# Mutating a minibinder against a bacterial DUF1905 domain-containing protein

The binder covers a surface of strands and loops on a bacterial DUF1905 domain-containing protein. Aromatic side chains lie across this surface, beside a glycine-rich loop and several arginines and lysines.

Target sequence: MGEMTFEFEAQLWLYPGDAAWHFITLPREIAEEIRFFCPRRGAGWGSVRVEACIGASRWRTSVFPDKQSASFVLPVKAEIRKREKLAAGQTCRLSIFFEA

Starting design, a helical minibinder of 83 residues: NPSKAEAERAASRLRSLFKIFKKAPSDETLEQIEATSKWFAQNGLREEASKLLIELGKDPDMESLAQGYSYKFDKEVEEIANQ

This is the structural model for those sequences.
Amino acid sequence: MGEMTFEFEAQLWLYPGDAAWHFITLPREIAEEIRFFCPRRGAGWGSVRVEACIGASRWRTSVFPDKQSASFVLPVKAEIRKREKLAAGQTCRLSIFFEA
Amino acid sequence: NPSKAEAERAASRLRSLFKIFKKAPSDETLEQIEATSKWFAQNGLREEASKLLIELGKDPDMESLAQGYSYKFDKEVEEIANQ
Repeated sequence: MGEMTFEFEAQLWLYPGDAAWHFITLPREIAEEIRFFCPRRGAGWGSVRVEACIGASRWRTSVFPDKQSASFVLPVKAEIRKREKLAAGQTCRLSIFFEA
Repeated sequence: NPSKAEAERAASRLRSLFKIFKKAPSDETLEQIEATSKWFAQNGLREEASKLLIELGKDPDMESLAQGYSYKFDKEVEEIANQ
């Protein structure tokens, strides 16, 4: 799939708590594009399935709407962080791919 | 407030939906997972949902999904508490 592609830089951040969840917040202009081309479906929160790429790693995930940032957050699982040697506070260059 | 039986059925449904999504990802299943997770938040079942999502996220293939919904759950609960 991946009919639409966006490339950006964003900081990896750690969500406070026991589970060490790590996220990237998408730039708002990209979030606006996603909302325009991927209208909400059903009664859920409106997450959107994407494929993400950081460095040499490419994986399927979802981006989740986030009211506080007026954007989406993208979870970066442990396997990817280990492979790409990422830690919270680092700026990452990402590509995301989805079909509108 | 939901009954214990209602909460157990919702938990069973969420587990089943994660299995279905893992086997065959689809927007339809994703919407159902979201609706079920949101139901937990809206009905004050914070500890039950958190425990369940942590368990489901132990599967590396489901880690990102479980993390995303755990985040959304926490934000929904915060929003309700601030009303």

The binder's second helix meets the target from Arg40 to Arg49, while its fourth helix lies among the target's Trp13, Tyr15, Trp21, Phe23, Trp45 and Phe64. All structures and binding effects here are computed, so they are plausible guesses rather than measurements. Every mutation is in the binder, and each variant is built on and compared with the best design so far.

## Glu63→Gly and Tyr69→Ser

Introduced into the starting design, Glu63→Gly and Tyr69→Ser produce a large predicted loss in binding. In the fourth helix, Glu63 rests against target Lys77 and hydrogen-bonds to the backbone of target Ala78, while Tyr69 meets target Trp45, Phe64 and Ser47. The variant cannot be placed reliably on the target. Shortening both side chains probably removes support, but their effects cannot be separated.

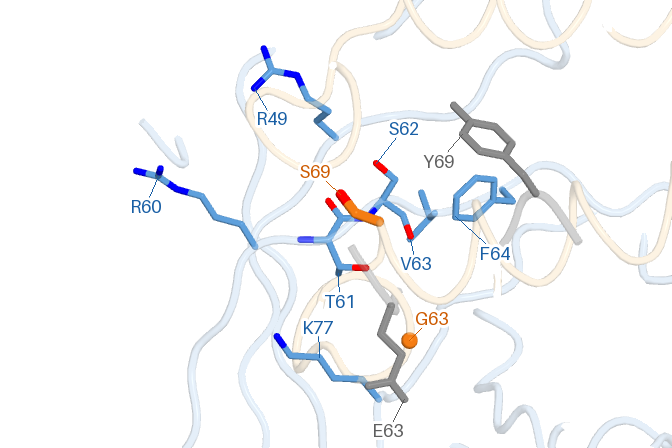
Glu63→Gly and Tyr69→Ser are overlaid on the earlier pose, with old side chains gray, new ones orange and target residues, including Phe64 and Lys77, blue. In every panel, a dashed line is a polar contact in that particular model; only those that persist from model to model count as bonds in the text.

## Tyr71→Ile

Should Tyr71→Ile be adopted, the target is expected to be held far more weakly. This fourth-helix tyrosine nestles among target Trp13, Tyr15, Phe23 and Val73 and hydrogen-bonds to target Asp66. Isoleucine reaches only Tyr15 and Phe23, suggesting that the site needs the ring's length, its hydroxyl, or both.

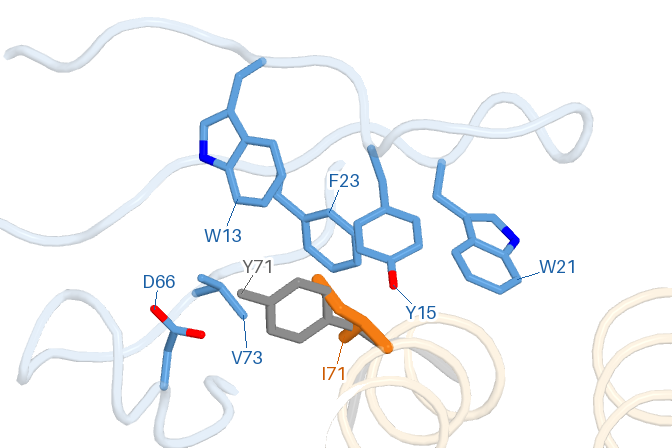
Tyr71→Ile is shown among target Trp13, Tyr15, Phe23, Asp66 and Val73.

## Leu30→Asn

With Leu30→Asn, the modelled complex stays about as stable as before. In the second helix, leucine leans on target Ser47 and Arg49, whereas asparagine hydrogen-bonds to Ser47. That bond may offset the lost packing and the contacts that binder Glu31 and Glu76 give up. Leucine stays.

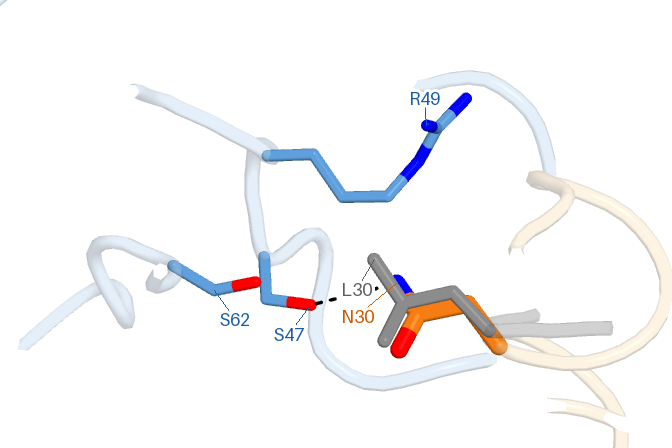
Leu30→Asn is shown beside target Ser47, Arg49 and Ser62.

## Pro25→Leu and Tyr71→Lys

Together, Pro25→Leu and Tyr71→Lys produce a large loss in predicted binding, and no dependable bound arrangement emerges. Pro25, in a loop, only grazes target Arg49. Lysine seems a poor substitute for Tyr71 among the target's aromatic rings, consistent with the isoleucine result, although losing the rigid proline may contribute.

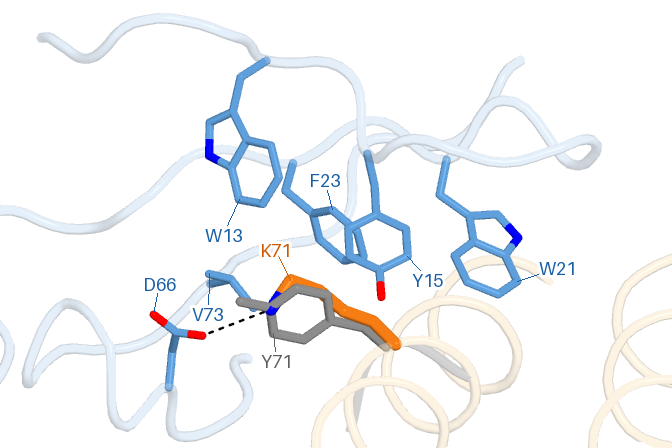
Tyr71→Lys is shown among target Trp13, Tyr15, Phe23 and Asp66.

## Gly68→Lys and Lys72→Arg

Should Gly68→Lys and Lys72→Arg be adopted, the predicted hold on the target will be far weaker. In the fourth helix, Gly68 skims target Phe23 and Phe64, while Lys72 lies along target Trp45, Phe64 and Pro65 and hydrogen-bonds to the proline's backbone. The variant's placement is uncertain. Lysine may not fit where glycine sits, or arginine's broader tip may disturb the fit at position 72.

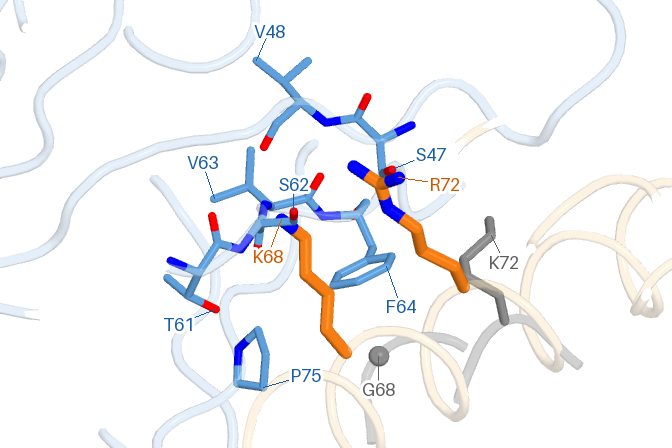
Gly68→Lys and Lys72→Arg are overlaid on the earlier pose, near target Ser47, Phe64 and Pro75.

## Glu79→Leu

After Glu79→Leu, the complex is predicted to hold much as before. Late in the fourth helix, glutamate forms a salt bridge with target Lys67, which leucine scarcely reaches. The bridge apparently adds little, as is common where water competes for charges. The mutation is not kept.

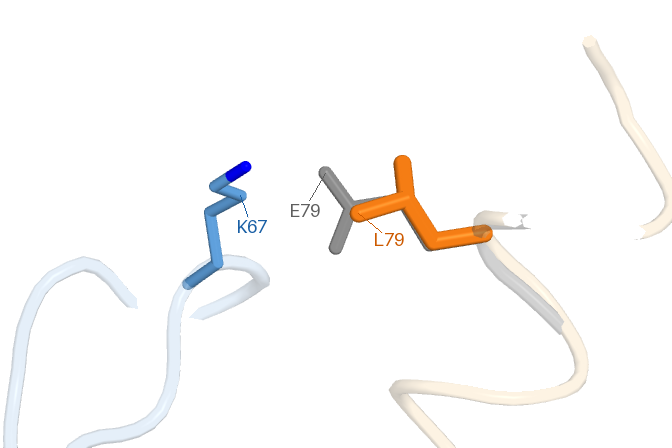
Glu79→Leu is shown beside target Lys67.

## Ser26→Gln

Introduced into the starting design, Ser26→Gln produces no net change in predicted binding. Either polar side chain at this loop position only brushes target Arg49, so serine remains.

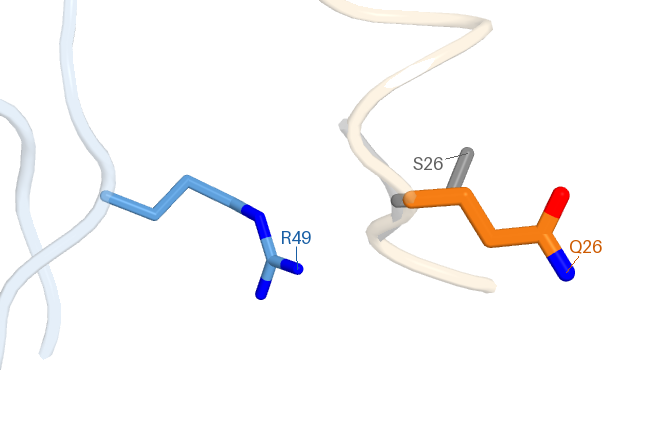
Ser26→Gln is shown near target Arg49.

## Gln67→Ala

Should Gln67→Ala be adopted, the target is expected to be held far more tightly. Glutamine in the fourth helix contacts target Trp21. Alanine contacts both Trp21 and target Phe23, and binder Ser70 gains a hydrogen bond to Trp21. A methyl group probably fits against these rings better than a long polar side chain does. This variant becomes the best design so far.

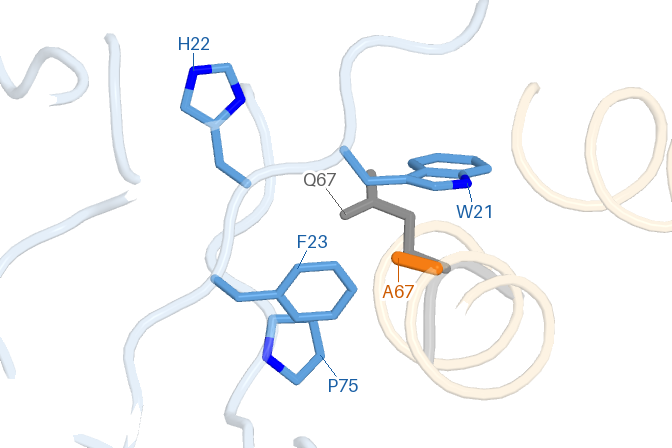
Gln67→Ala is shown with target Trp21, Phe23 and Pro75.

## Ser70→Trp

Owing to Ser70→Trp, the modelled complex weakens. One turn from Ala67, serine both touches and hydrogen-bonds to target Trp21. Tryptophan keeps the contact and adds target Tyr15, while binder Ile54 meets target Ala19, but the hydrogen bond disappears. The extra packing apparently fails to compensate.

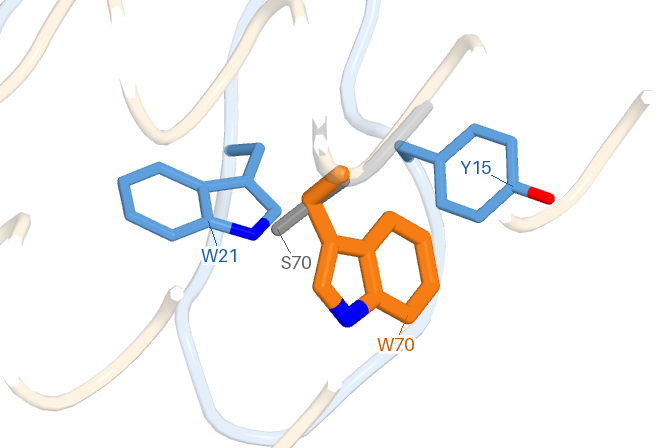
Ser70→Trp is shown with target Tyr15 and Trp21.

## Ser70→Val

Introduced into the best design so far, Ser70→Val produces a predicted loss in binding. Valine has no hydroxyl to bond with target Trp21 and hardly reaches it. Contacts also shift elsewhere, with binder Lys72 no longer resting on target Pro65. Since a small replacement also fares worse, bulk alone seems an unlikely explanation.

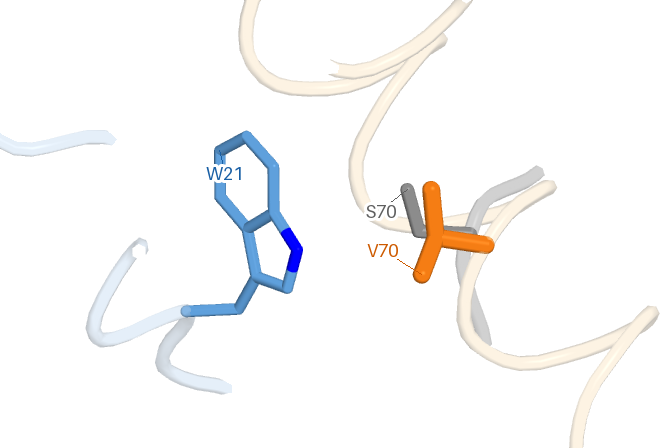
Ser70→Val is shown beside target Trp21.

## Ser70→Tyr and Lys72→Tyr

Should Ser70→Tyr and Lys72→Tyr be adopted, the computed grip on the target will loosen. Tyr70 meets target Tyr15 and Trp21 without serine's hydrogen bond. Tyr72 loses lysine's backbone bond and only skims target Trp45 and Pro65. Either mutation could be responsible, and neither is kept.

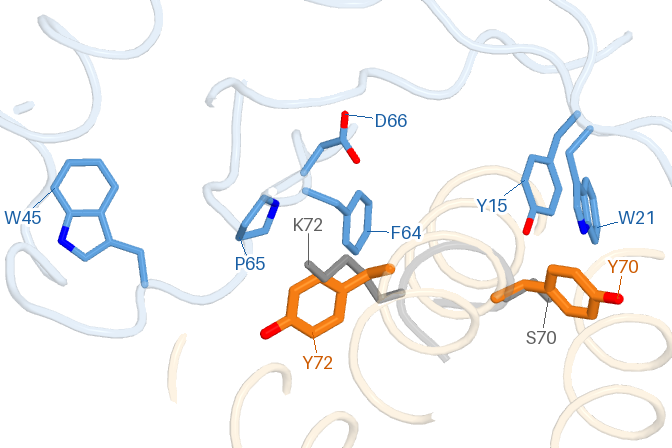
Ser70→Tyr and Lys72→Tyr are shown with target Tyr15, Trp21, Trp45 and Pro65.

## Tyr69→Leu and Val77→Ala

Owing to Tyr69→Leu and Val77→Ala, the complex is predicted to strengthen. Leucine preserves the packing against target Trp45 and Phe64 without tyrosine's hydrogen bond to target Ser47, suggesting that nonpolar contact matters more here. Position 77, further along the fourth helix, has no lasting target contact in either form. Elsewhere, binder Glu31 gains contacts with target Gly42 and Ala43. Neither mutation can take sole credit, and both are carried forward.

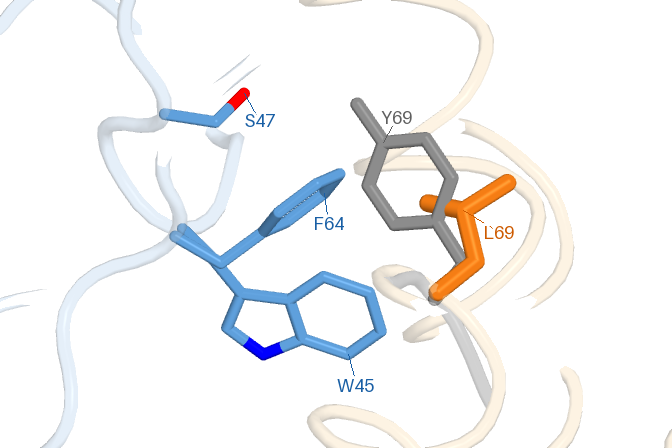
Tyr69→Leu is shown with target Trp45, Ser47 and Phe64.

## Phe73→Val

Added to the best design so far, Phe73→Val produces a gain in predicted binding. Both residues at this fourth-helix position merely graze target Trp45, so direct contacts do not explain the gain. In the second helix, binder Glu34 and Ala35 gain packing against target Ser47 and Ala43, respectively, while binder Lys38 loses contacts with that loop. Valine is carried forward.

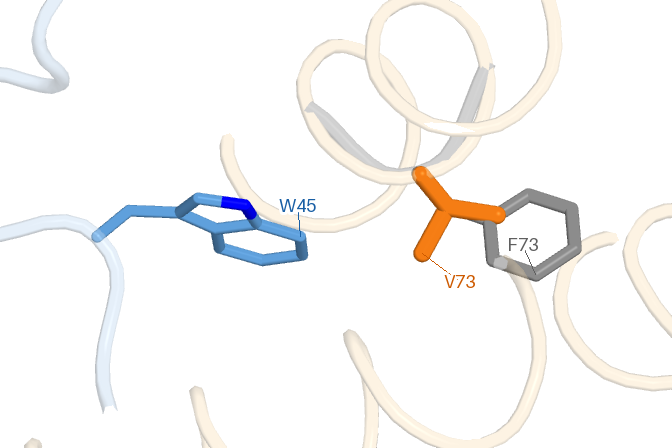
Phe73→Val is shown near target Trp45.

## Thr29→Val

Should Thr29→Val be adopted, the target is expected to be held about equally tightly. Neither side chain at this second-helix position contacts the target consistently, and threonine stays.

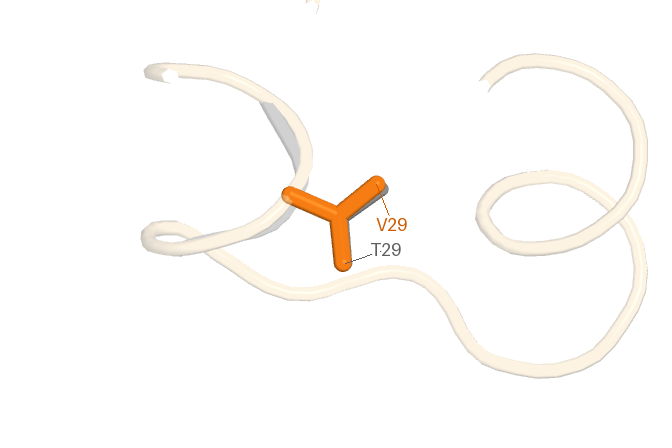
Thr29→Val is shown with no target residue close enough to draw.

## Ala66→Gly

With Ala66→Gly, the modelled complex remains about as stable. Alanine and glycine alike make only glancing contact with target Trp21 from the fourth helix, so the methyl group seems to contribute little. Alanine is retained.

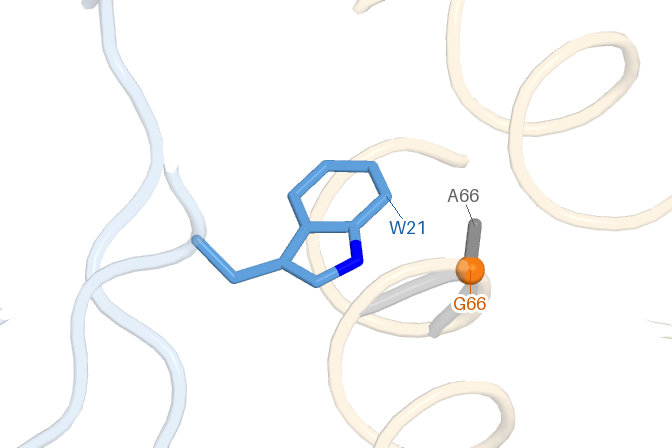
Ala66→Gly is shown near target Trp21.

## Lys38→Trp

Introduced into the best design so far, Lys38→Trp produces no net change in computed binding. Tryptophan maintains the second helix's contact with target Trp45 and removes a positive charge near target Arg40. However, binder Glu31 loses its bonds to the backbone of target Gly42 and Ala43, perhaps cancelling the benefit. Lysine stays.

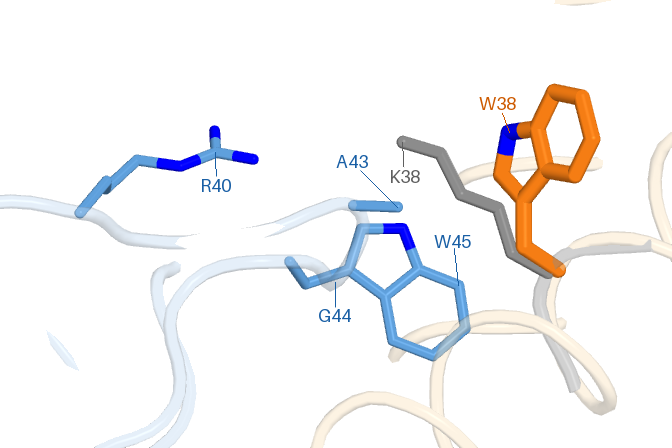
Lys38→Trp is shown with target Arg40, Ala43, Gly44 and Trp45.

## Glu76→Met

Should Glu76→Met be adopted, the predicted hold will be much the same. This fourth-helix position trades a hydrogen bond to target Trp45 for packing against it, and binder Lys38 gains bonds to the backbone of target Ala43 and Gly44. The exchange appears even, and glutamate remains.

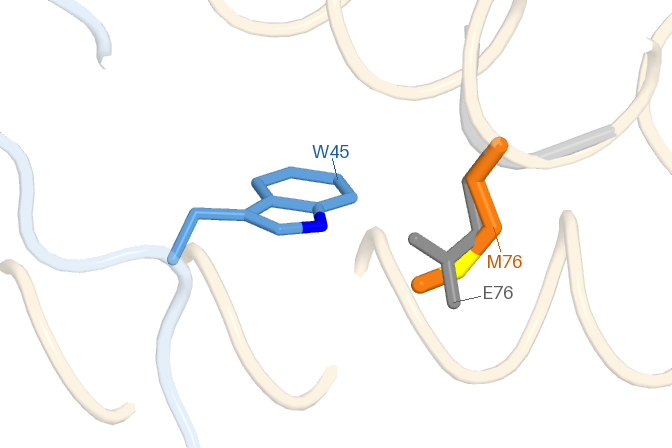
Glu76→Met is shown beside target Trp45.

## The best design overall

The best design carries Gln67→Ala, Tyr69→Leu, Phe73→Val and Val77→Ala. Its interface is modelled with confidence, and its predicted binding is far better than that of the starting design.

Final sequence: NPSKAEAERAASRLRSLFKIFKKAPSDETLEQIEATSKWFAQNGLREEASKLLIELGKDPDMESLAAGLSYKVDKEAEEIANQ

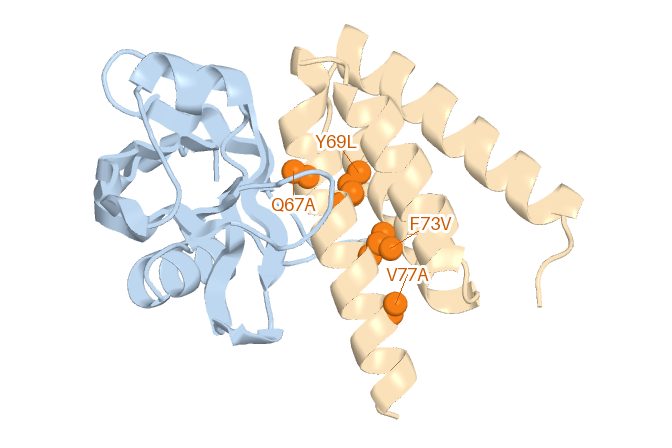
The final complex is shown with the target pale blue, the binder pale orange and the mutated side chains as orange spheres.

## What this target wants from a binder

The predictions favor a fourth helix that fits closely against the target's aromatic rings. That means a small alanine at binder position 67 against target Trp21 and Phe23, and tyrosine at 71 reaching through the aromatic cluster to target Asp66. Serine at 70 outperforms the replacements tried, although its hydrogen bond does not persist in the final model. Leucine at 69 and lysine at 72 appear to suit target Trp45 and Phe64, on evidence from paired mutations only. Valine is favored over phenylalanine at 73, for unclear reasons.

In the second helix, binder Glu31 and Glu34 hydrogen-bond to the backbone of the target's glycine-rich loop, though neither is mutated here. Binder positions 26, 29, 30, 38, 66, 76 and 79 tolerate the substitutions tried without predicted gain. The predictions argue against removing the ring at 71, placing valine or aromatics at 70, shortening 63 and 69 together to glycine and serine, or enlarging 68 and 72 together.